# Mutating a minibinder against ribosomal protein bS6

A lone tryptophan stands out on the strands that form this binding site, alongside other aromatic and aliphatic side chains and several charged ones. The target is the small ribosomal subunit protein bS6 from Clostridia, or possibly one domain of it.

Target sequence: MNKYELAMILSPVLDEEGRVEEVAKIQATLERFGAKIEKVDDWGKRKLAYEIKKVNEGFYSFTAFEAPADAPAEIESRMRIMENVLRYLIIRKEA

The starting design is a helical minibinder of 71 residues that meets the target mainly through its second helix.

Starting sequence: LHPLKVLLRALEKDDKAKAKASFEYLEMKYTAMGDEEKGKRFRKLHDEYLSPNSTEADRQRGIAFTREVQQ

Computed backbone of the complex, before any changes:
Amino acid sequence: MNKYELAMILSPVLDEEGRVEEVAKIQATLERFGAKIEKVDDWGKRKLAYEIKKVNEGFYSFTAFEAPADAPAEIESRMRIMENVLRYLIIRKEA
Amino acid sequence: LHPLKVLLRALEKDDKAKAKASFEYLEMKYTAMGDEEKGKRFRKLHDEYLSPNSTEADRQRGIAFTREVQQ
């Protein structure tokens, strides 16, 4: 099990209920691949450093989790096709 | 949060894959914190270092800025 953090930006067009559903789907995806979620840090709506899909803002969220070494690739493959995820990145925190 | 230390080590070892991830994380993190200048700087340093035409100067600029932010 390694320690990771998922950084993501969700579409600003989501209303509160839509955002809650999207976060729940992402958390279920993490857990499906053996992730143990340690912390979810919701930063709310923030400006983007550059335009993504014709928007200039999005909902930033950072999720700390532990997972097997092969989990990030599987999680990323699922997240790349999620319409409301503007950007995602999984980093390994420390060895 | 020690992503700055991770980036410094990756740059010192010329570890492109780890540096790429660390640059992108720091760009996202500082942008989210409202520090658009640092976010854009990490993005620019990322693009320069990971360019096919990158030079030792690109790596050293990444190291220098990351150390500056760490202080």

All structures and binding effects described here are predicted by computation, and none is measured. Each round makes one mutation in the template, the best design up to that point, and compares the result with it.

## Round 1: tyrosine 25 to valine

Tyrosine 25 to valine is likely a wash for predicted binding. On helix 2, the binder's Tyr25 hydrogen-bonds to target Glu5 and lies against Glu5, Ala7, Phe62 and Ile91. Valine keeps only Ile91 and adds Leu89, while binder Ala32 loses touch with Phe62. A smaller hydrophobic group apparently suffices here. The template is unchanged.

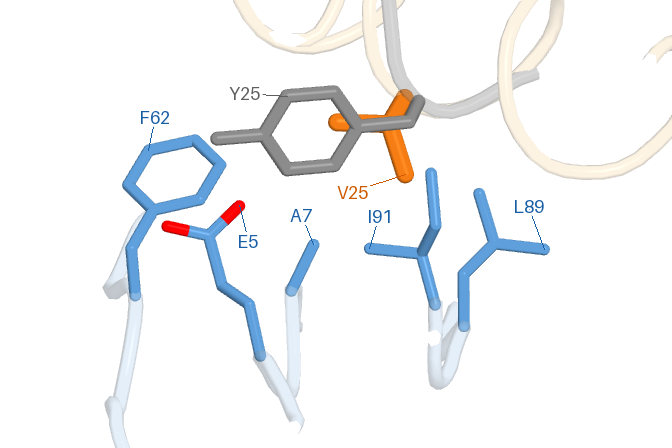
Tyrosine 25 to valine, with the old side chain in gray, the new one in orange, and target Glu5, Ala7, Phe62, Leu89 and Ile91 in blue. Here and below, any dashes link polar atoms that lie close in one sampled model; the text counts only contacts that most of the models share.

## Round 2: lysine 29 to isoleucine

Relative to the template, lysine 29 to isoleucine seems to leave predicted complex formation unaffected. Both side chains reach from helix 2 to target Trp43 and Phe62, although binder Ala32 again loses its Phe62 contact. Lysine's hydrocarbon stem probably already supplies the nonpolar surface these rings need. Lys29 stays.

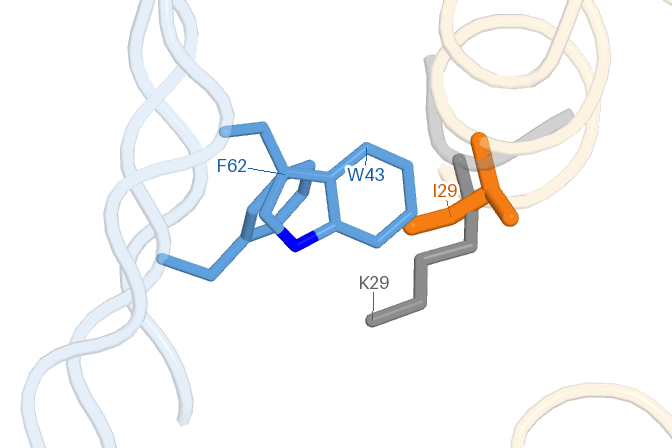
Lysine 29 to isoleucine, shown with target Trp43 and Phe62.

## Round 3: glutamate 27 to arginine

For glutamate 27 to arginine, the computed binding outlook is negative. The binder's Glu27, on helix 2, forms a salt bridge with target Arg87. The mutation puts a positive charge in place of that negative partner, which may explain the decline, but the mutant's placement on the target is too uncertain to describe its contacts. Glu27 is retained.

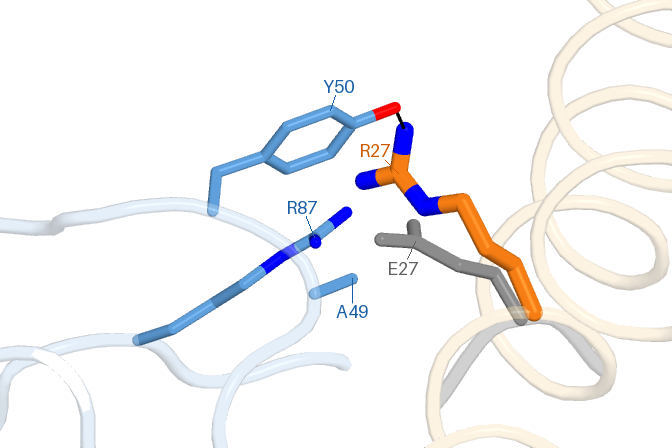
Glutamate 27 to arginine, shown with target Ala49, Tyr50 and Arg87.

## Round 4: tyrosine 25 to phenylalanine

Should the binder carry tyrosine 25 to phenylalanine, its affinity is expected to hold steady. Removing the hydroxyl removes the hydrogen bond to target Glu5, but the ring still touches Glu5, Ala7, Phe62 and Ile91, and now Leu89 too. Together with the valine result, this suggests that the hydrogen bond is dispensable. The template keeps Tyr25.

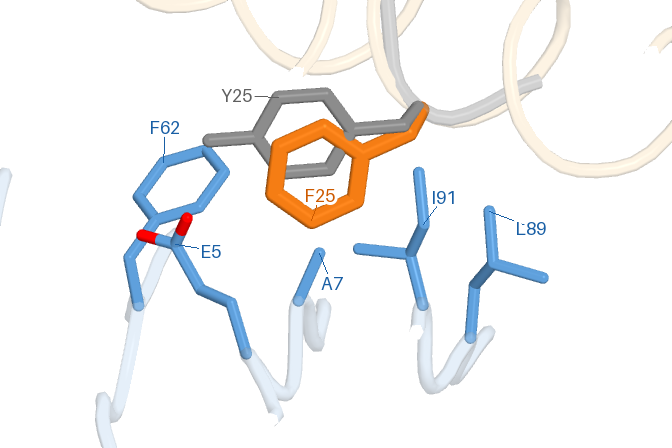
Tyrosine 25 to phenylalanine, shown with target Glu5, Ala7, Phe62, Leu89 and Ile91.

## Round 5: glutamate 27 to leucine

With glutamate 27 to leucine, predicted binding goes down. Leucine cannot form the salt bridge to target Arg87, and again no reliable bound arrangement emerges. Because a neutral and a positive replacement both do worse, loss of the acidic group is a more plausible common cause than repulsion. Glu27 remains.

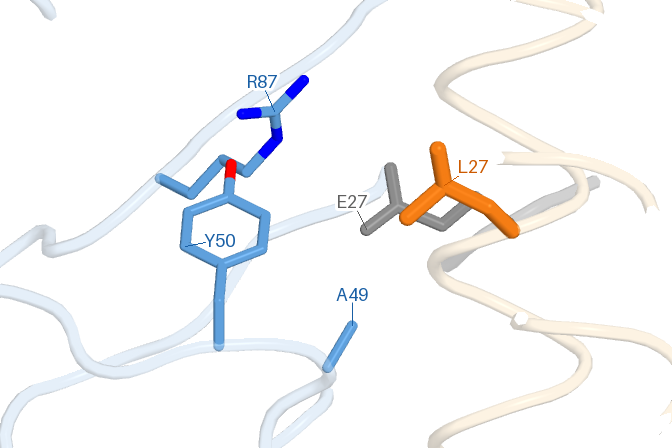
Glutamate 27 to leucine, shown with target Ala49, Tyr50 and Arg87.

## Round 6: methionine 33 to isoleucine

Methionine 33 to isoleucine is likely a large improvement in predicted binding. This helix 2 position rests against target Trp43 both before and after. Elsewhere, binder Thr31 shifts from target Ala49 to Tyr60, binder Arg43 gains contact with Ala49, and binder Tyr25 loses Ala7.

These small changes do not by themselves explain so large a gain. One possibility is that a compact, branched side chain seats the helix against the tryptophan better than flexible methionine does. Ile33 enters the template.

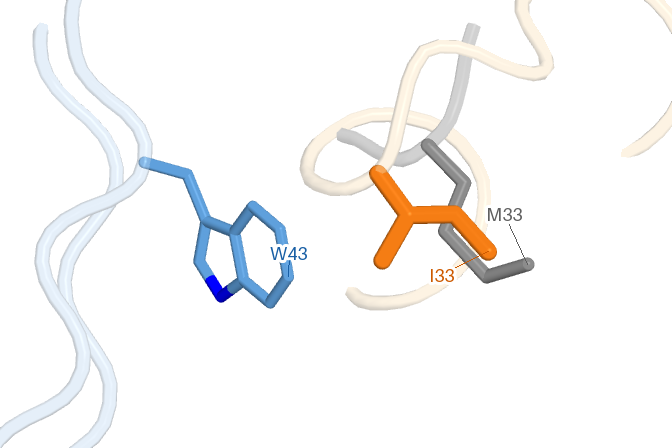
Methionine 33 to isoleucine, shown with target Trp43.

## Round 7: alanine 21 to lysine

Relative to the template, alanine 21 to lysine is predicted to favor complex formation. The binder's Ala21, on helix 2, only grazes target Leu89. Lysine is long enough to lie along Leu89 and hydrogen-bond to the backbone of Ile90, so the benefit plausibly comes from its greater reach toward this strand. Lys21 is carried forward.

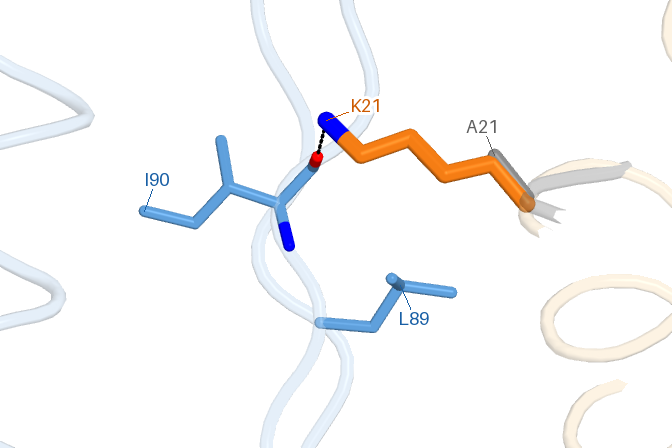
Alanine 21 to lysine, shown with target Leu89 and Ile90.

## Round 8: isoleucine 33 to valine

The modelled binding outlook for isoleucine 33 to valine is neutral. Valine is one carbon smaller but maintains the contact with target Trp43. Both residues branch next to the backbone, consistent with the idea that compact shape matters more here than length. The template keeps Ile33.

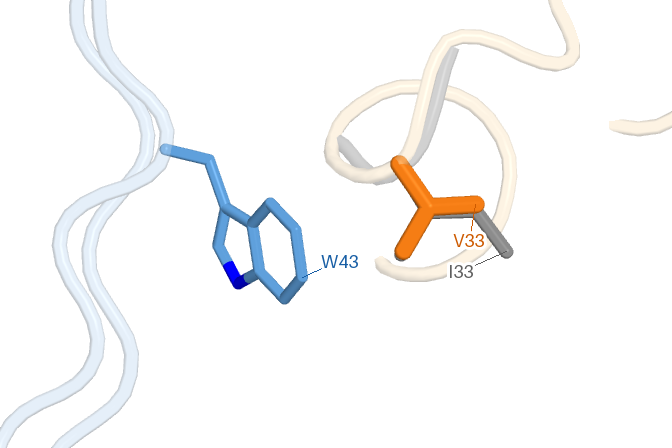
Isoleucine 33 to valine, shown with target Trp43.

## Round 9: proline 3 to glutamate

Should the binder carry proline 3 to glutamate, its predicted affinity rises. Pro3, in the binder's first helix, has no persistent contact with the target. Glutamate touches target Ile91 and forms a salt bridge with the loop residue Lys93. The gain probably reflects this added foothold, which suits both the hydrophobic residue and the charge beside it. Glu3 joins the template.

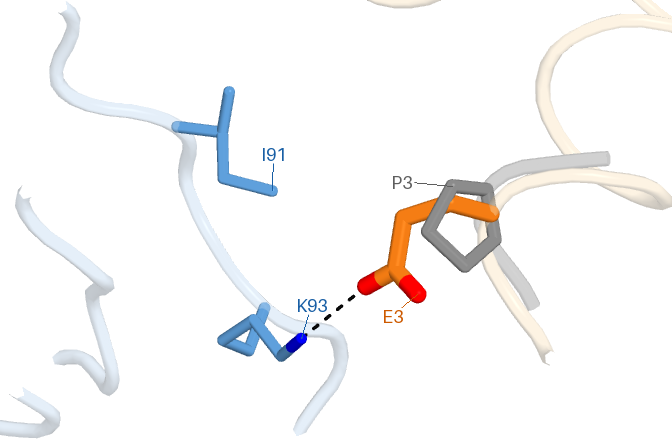
Proline 3 to glutamate, shown with target Ile91 and Lys93.

## Round 10: lysine 40 to glutamine

With lysine 40 to glutamine, computed binding stays put. The binder's Lys40, on helix 3, touches target Ala49 but sits near the like charge of Lys47. Glutamine removes that charge and makes no lasting target contact. The two effects may cancel, or both may be minor. Lys40 stays.

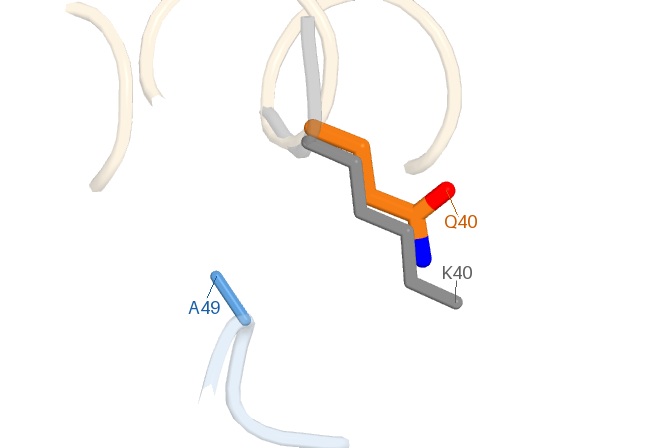
Lysine 40 to glutamine, shown with target Ala49.

## Round 11: glutamine 70 to leucine

Glutamine 70 to leucine is likely a setback for predicted binding. Neither side chain, near the end of the binder's fourth helix, makes a stable contact with the target, so the interface contacts offer no explanation. An indirect effect on the binder itself is possible. The mutation is not kept.

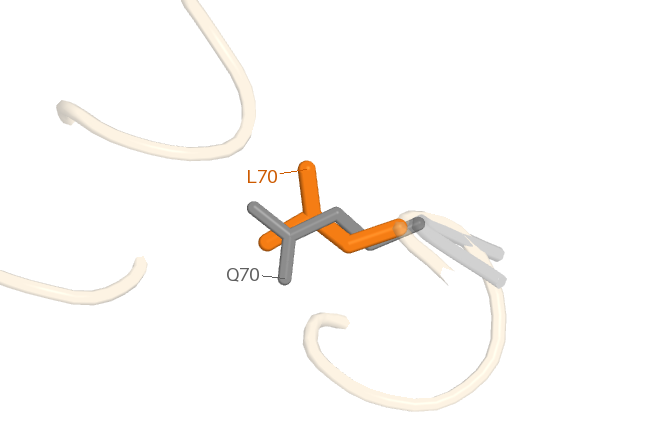
Glutamine 70 to leucine, with no target residue near enough to be drawn.

## Round 12: lysine 21 to methionine

Relative to the template, lysine 21 to methionine appears to leave modelled complex formation unaffected. Methionine gives up the contact with target Leu89 and the hydrogen bond to the Ile90 backbone, and settles against Ile91 instead. Lysine's charge and hydrogen bond therefore seem replaceable, provided a long side chain still reaches this strand. Lys21 is retained.

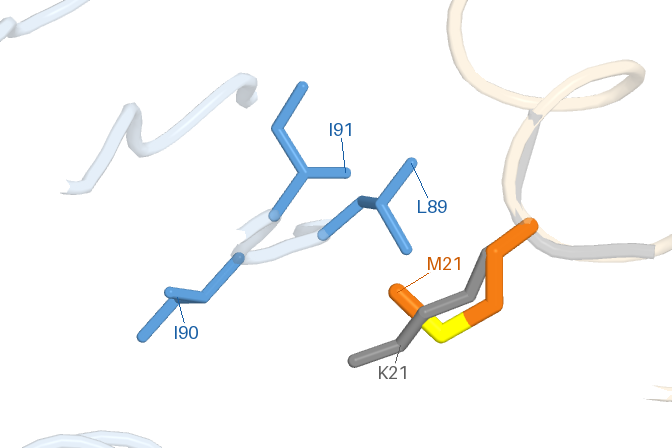
Lysine 21 to methionine, shown with target Leu89, Ile90 and Ile91.

## Round 13: histidine 2 to asparagine

For histidine 2 to asparagine, the predicted binding outlook is neutral. The binder's His2, on helix 1, lies against target Glu94 and hydrogen-bonds to it. Asparagine does not hold on to the target, and binder Lys40 also loses its contact with Ala49. These peripheral interactions apparently contribute little. The template is unchanged.

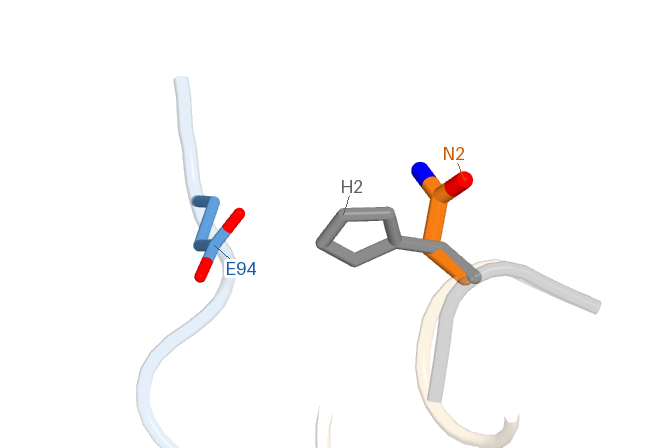
Histidine 2 to asparagine, shown with target Glu94.

## Round 14: alanine 32 to tyrosine

Should the binder carry alanine 32 to tyrosine, its affinity is expected to fall sharply. The binder's Ala32, on helix 2, nestles among target Trp43, Tyr60 and Phe62, and its backbone hydrogen-bonds to Arg46. Tyrosine keeps the Tyr60, Phe62 and Arg46 interactions and adds a hydrogen bond to the Asp42 backbone, while binder Glu27 gains contact with target Tyr50.

However, both position 32 and the binder's Ile33 lose contact with Trp43. The bulky ring probably prevents the helix from fitting closely against the tryptophan. Ala32 stays.

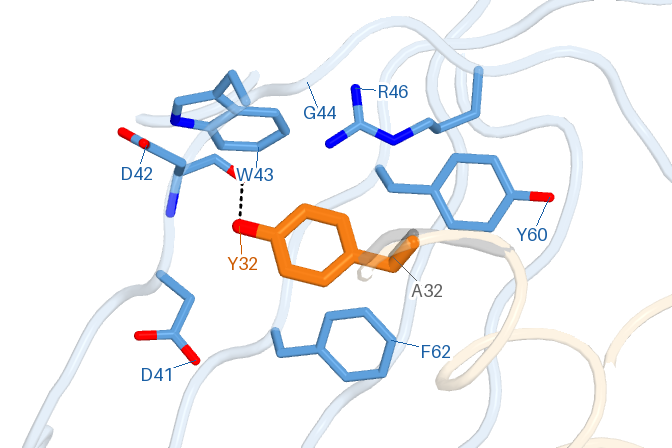
Alanine 32 to tyrosine, shown with target Asp41, Asp42, Trp43, Gly44, Arg46, Tyr60 and Phe62.

## Round 15: alanine 32 to lysine

With alanine 32 to lysine, predicted binding goes down steeply. Lysine preserves the interactions with target Arg46, Tyr60 and Phe62, and adds a salt bridge to Asp41 and a hydrogen bond to the Asp42 backbone. Binder Glu24 also comes to touch target Arg87. Yet positions 32 and 33 again part from Trp43. Two chemically different large residues share this loss, which points to size as the problem, and new polar bonds do not appear to compensate. Ala32 remains.

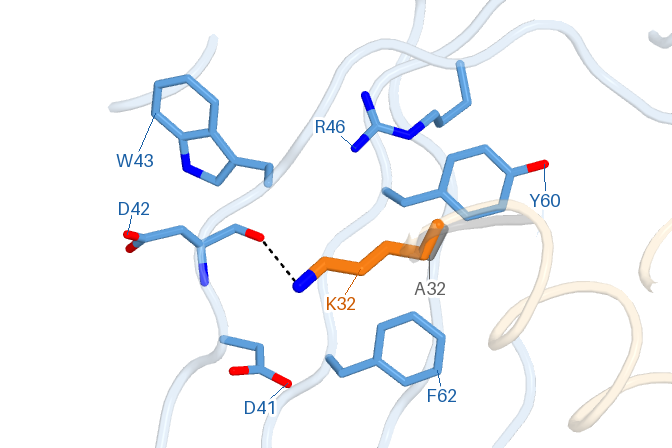
Alanine 32 to lysine, shown with target Asp41, Asp42, Trp43, Arg46, Tyr60 and Phe62.

## Round 16: arginine 43 to asparagine

Arginine 43 to asparagine is likely a wash in terms of computed binding. The binder's Arg43, on helix 3, rests against target Tyr50 near the like-charged Arg87. Asparagine removes that charge and touches Ala49 and Tyr50, while binder Lys40 loses Ala49. As at position 40, relieving an apparent repulsion brings no evident benefit. Arg43 is kept.

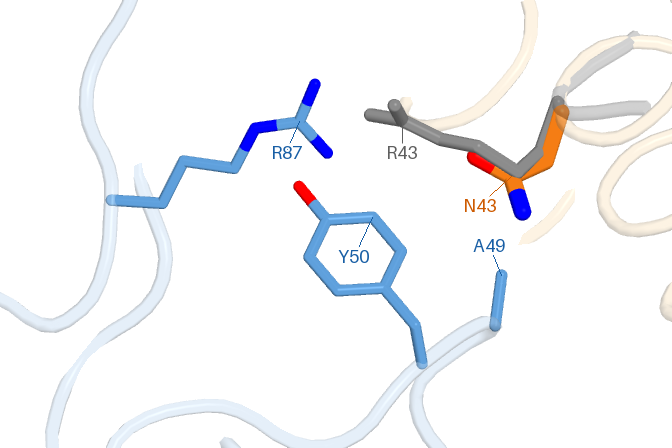
Arginine 43 to asparagine, shown with target Ala49, Tyr50 and Arg87.

## The final design

The best design is the template from round 9, which combines methionine 33 to isoleucine, alanine 21 to lysine and proline 3 to glutamate. It is predicted to bind far better than the starting design, and its interface is modelled with confidence.

Final sequence: LHELKVLLRALEKDDKAKAKKSFEYLEMKYTAIGDEEKGKRFRKLHDEYLSPNSTEADRQRGIAFTREVQQ

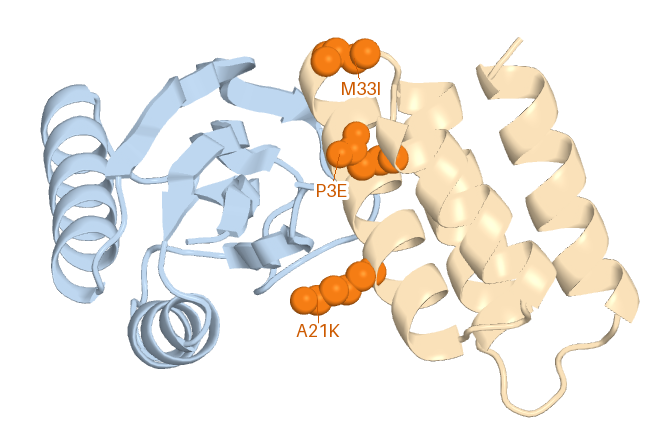
The final complex, with the target in pale blue, the binder in pale orange and the side chains that differ from the start as orange spheres.

## What the target wants from a binder

The predictions favor a close fit of helix 2 against target Trp43, Tyr60 and Phe62, with a small alanine at binder position 32 and a branched hydrophobic residue, isoleucine or valine, at 33. They also favor glutamate at 27 opposite target Arg87, a long side chain such as lysine or methionine at 21 to reach the strand from Leu89 to Ile91, and glutamate at 3 beside Ile91 and Lys93. Binder Met28 contacts target Ala7, Met8, Ile9 and Arg87, and binder Thr31 touches Tyr60, but neither is mutated, so their requirements remain untested.

Binder position 25 accepts aromatic or smaller hydrophobic side chains, and 29 accepts lysine or isoleucine. The polar replacements tried at 2, 40 and 43 make little predicted difference. The predictions argue against removing the acid at 27, against leucine at 70 and, most strongly, against bulk at 32, even when it brings new hydrogen bonds or a salt bridge.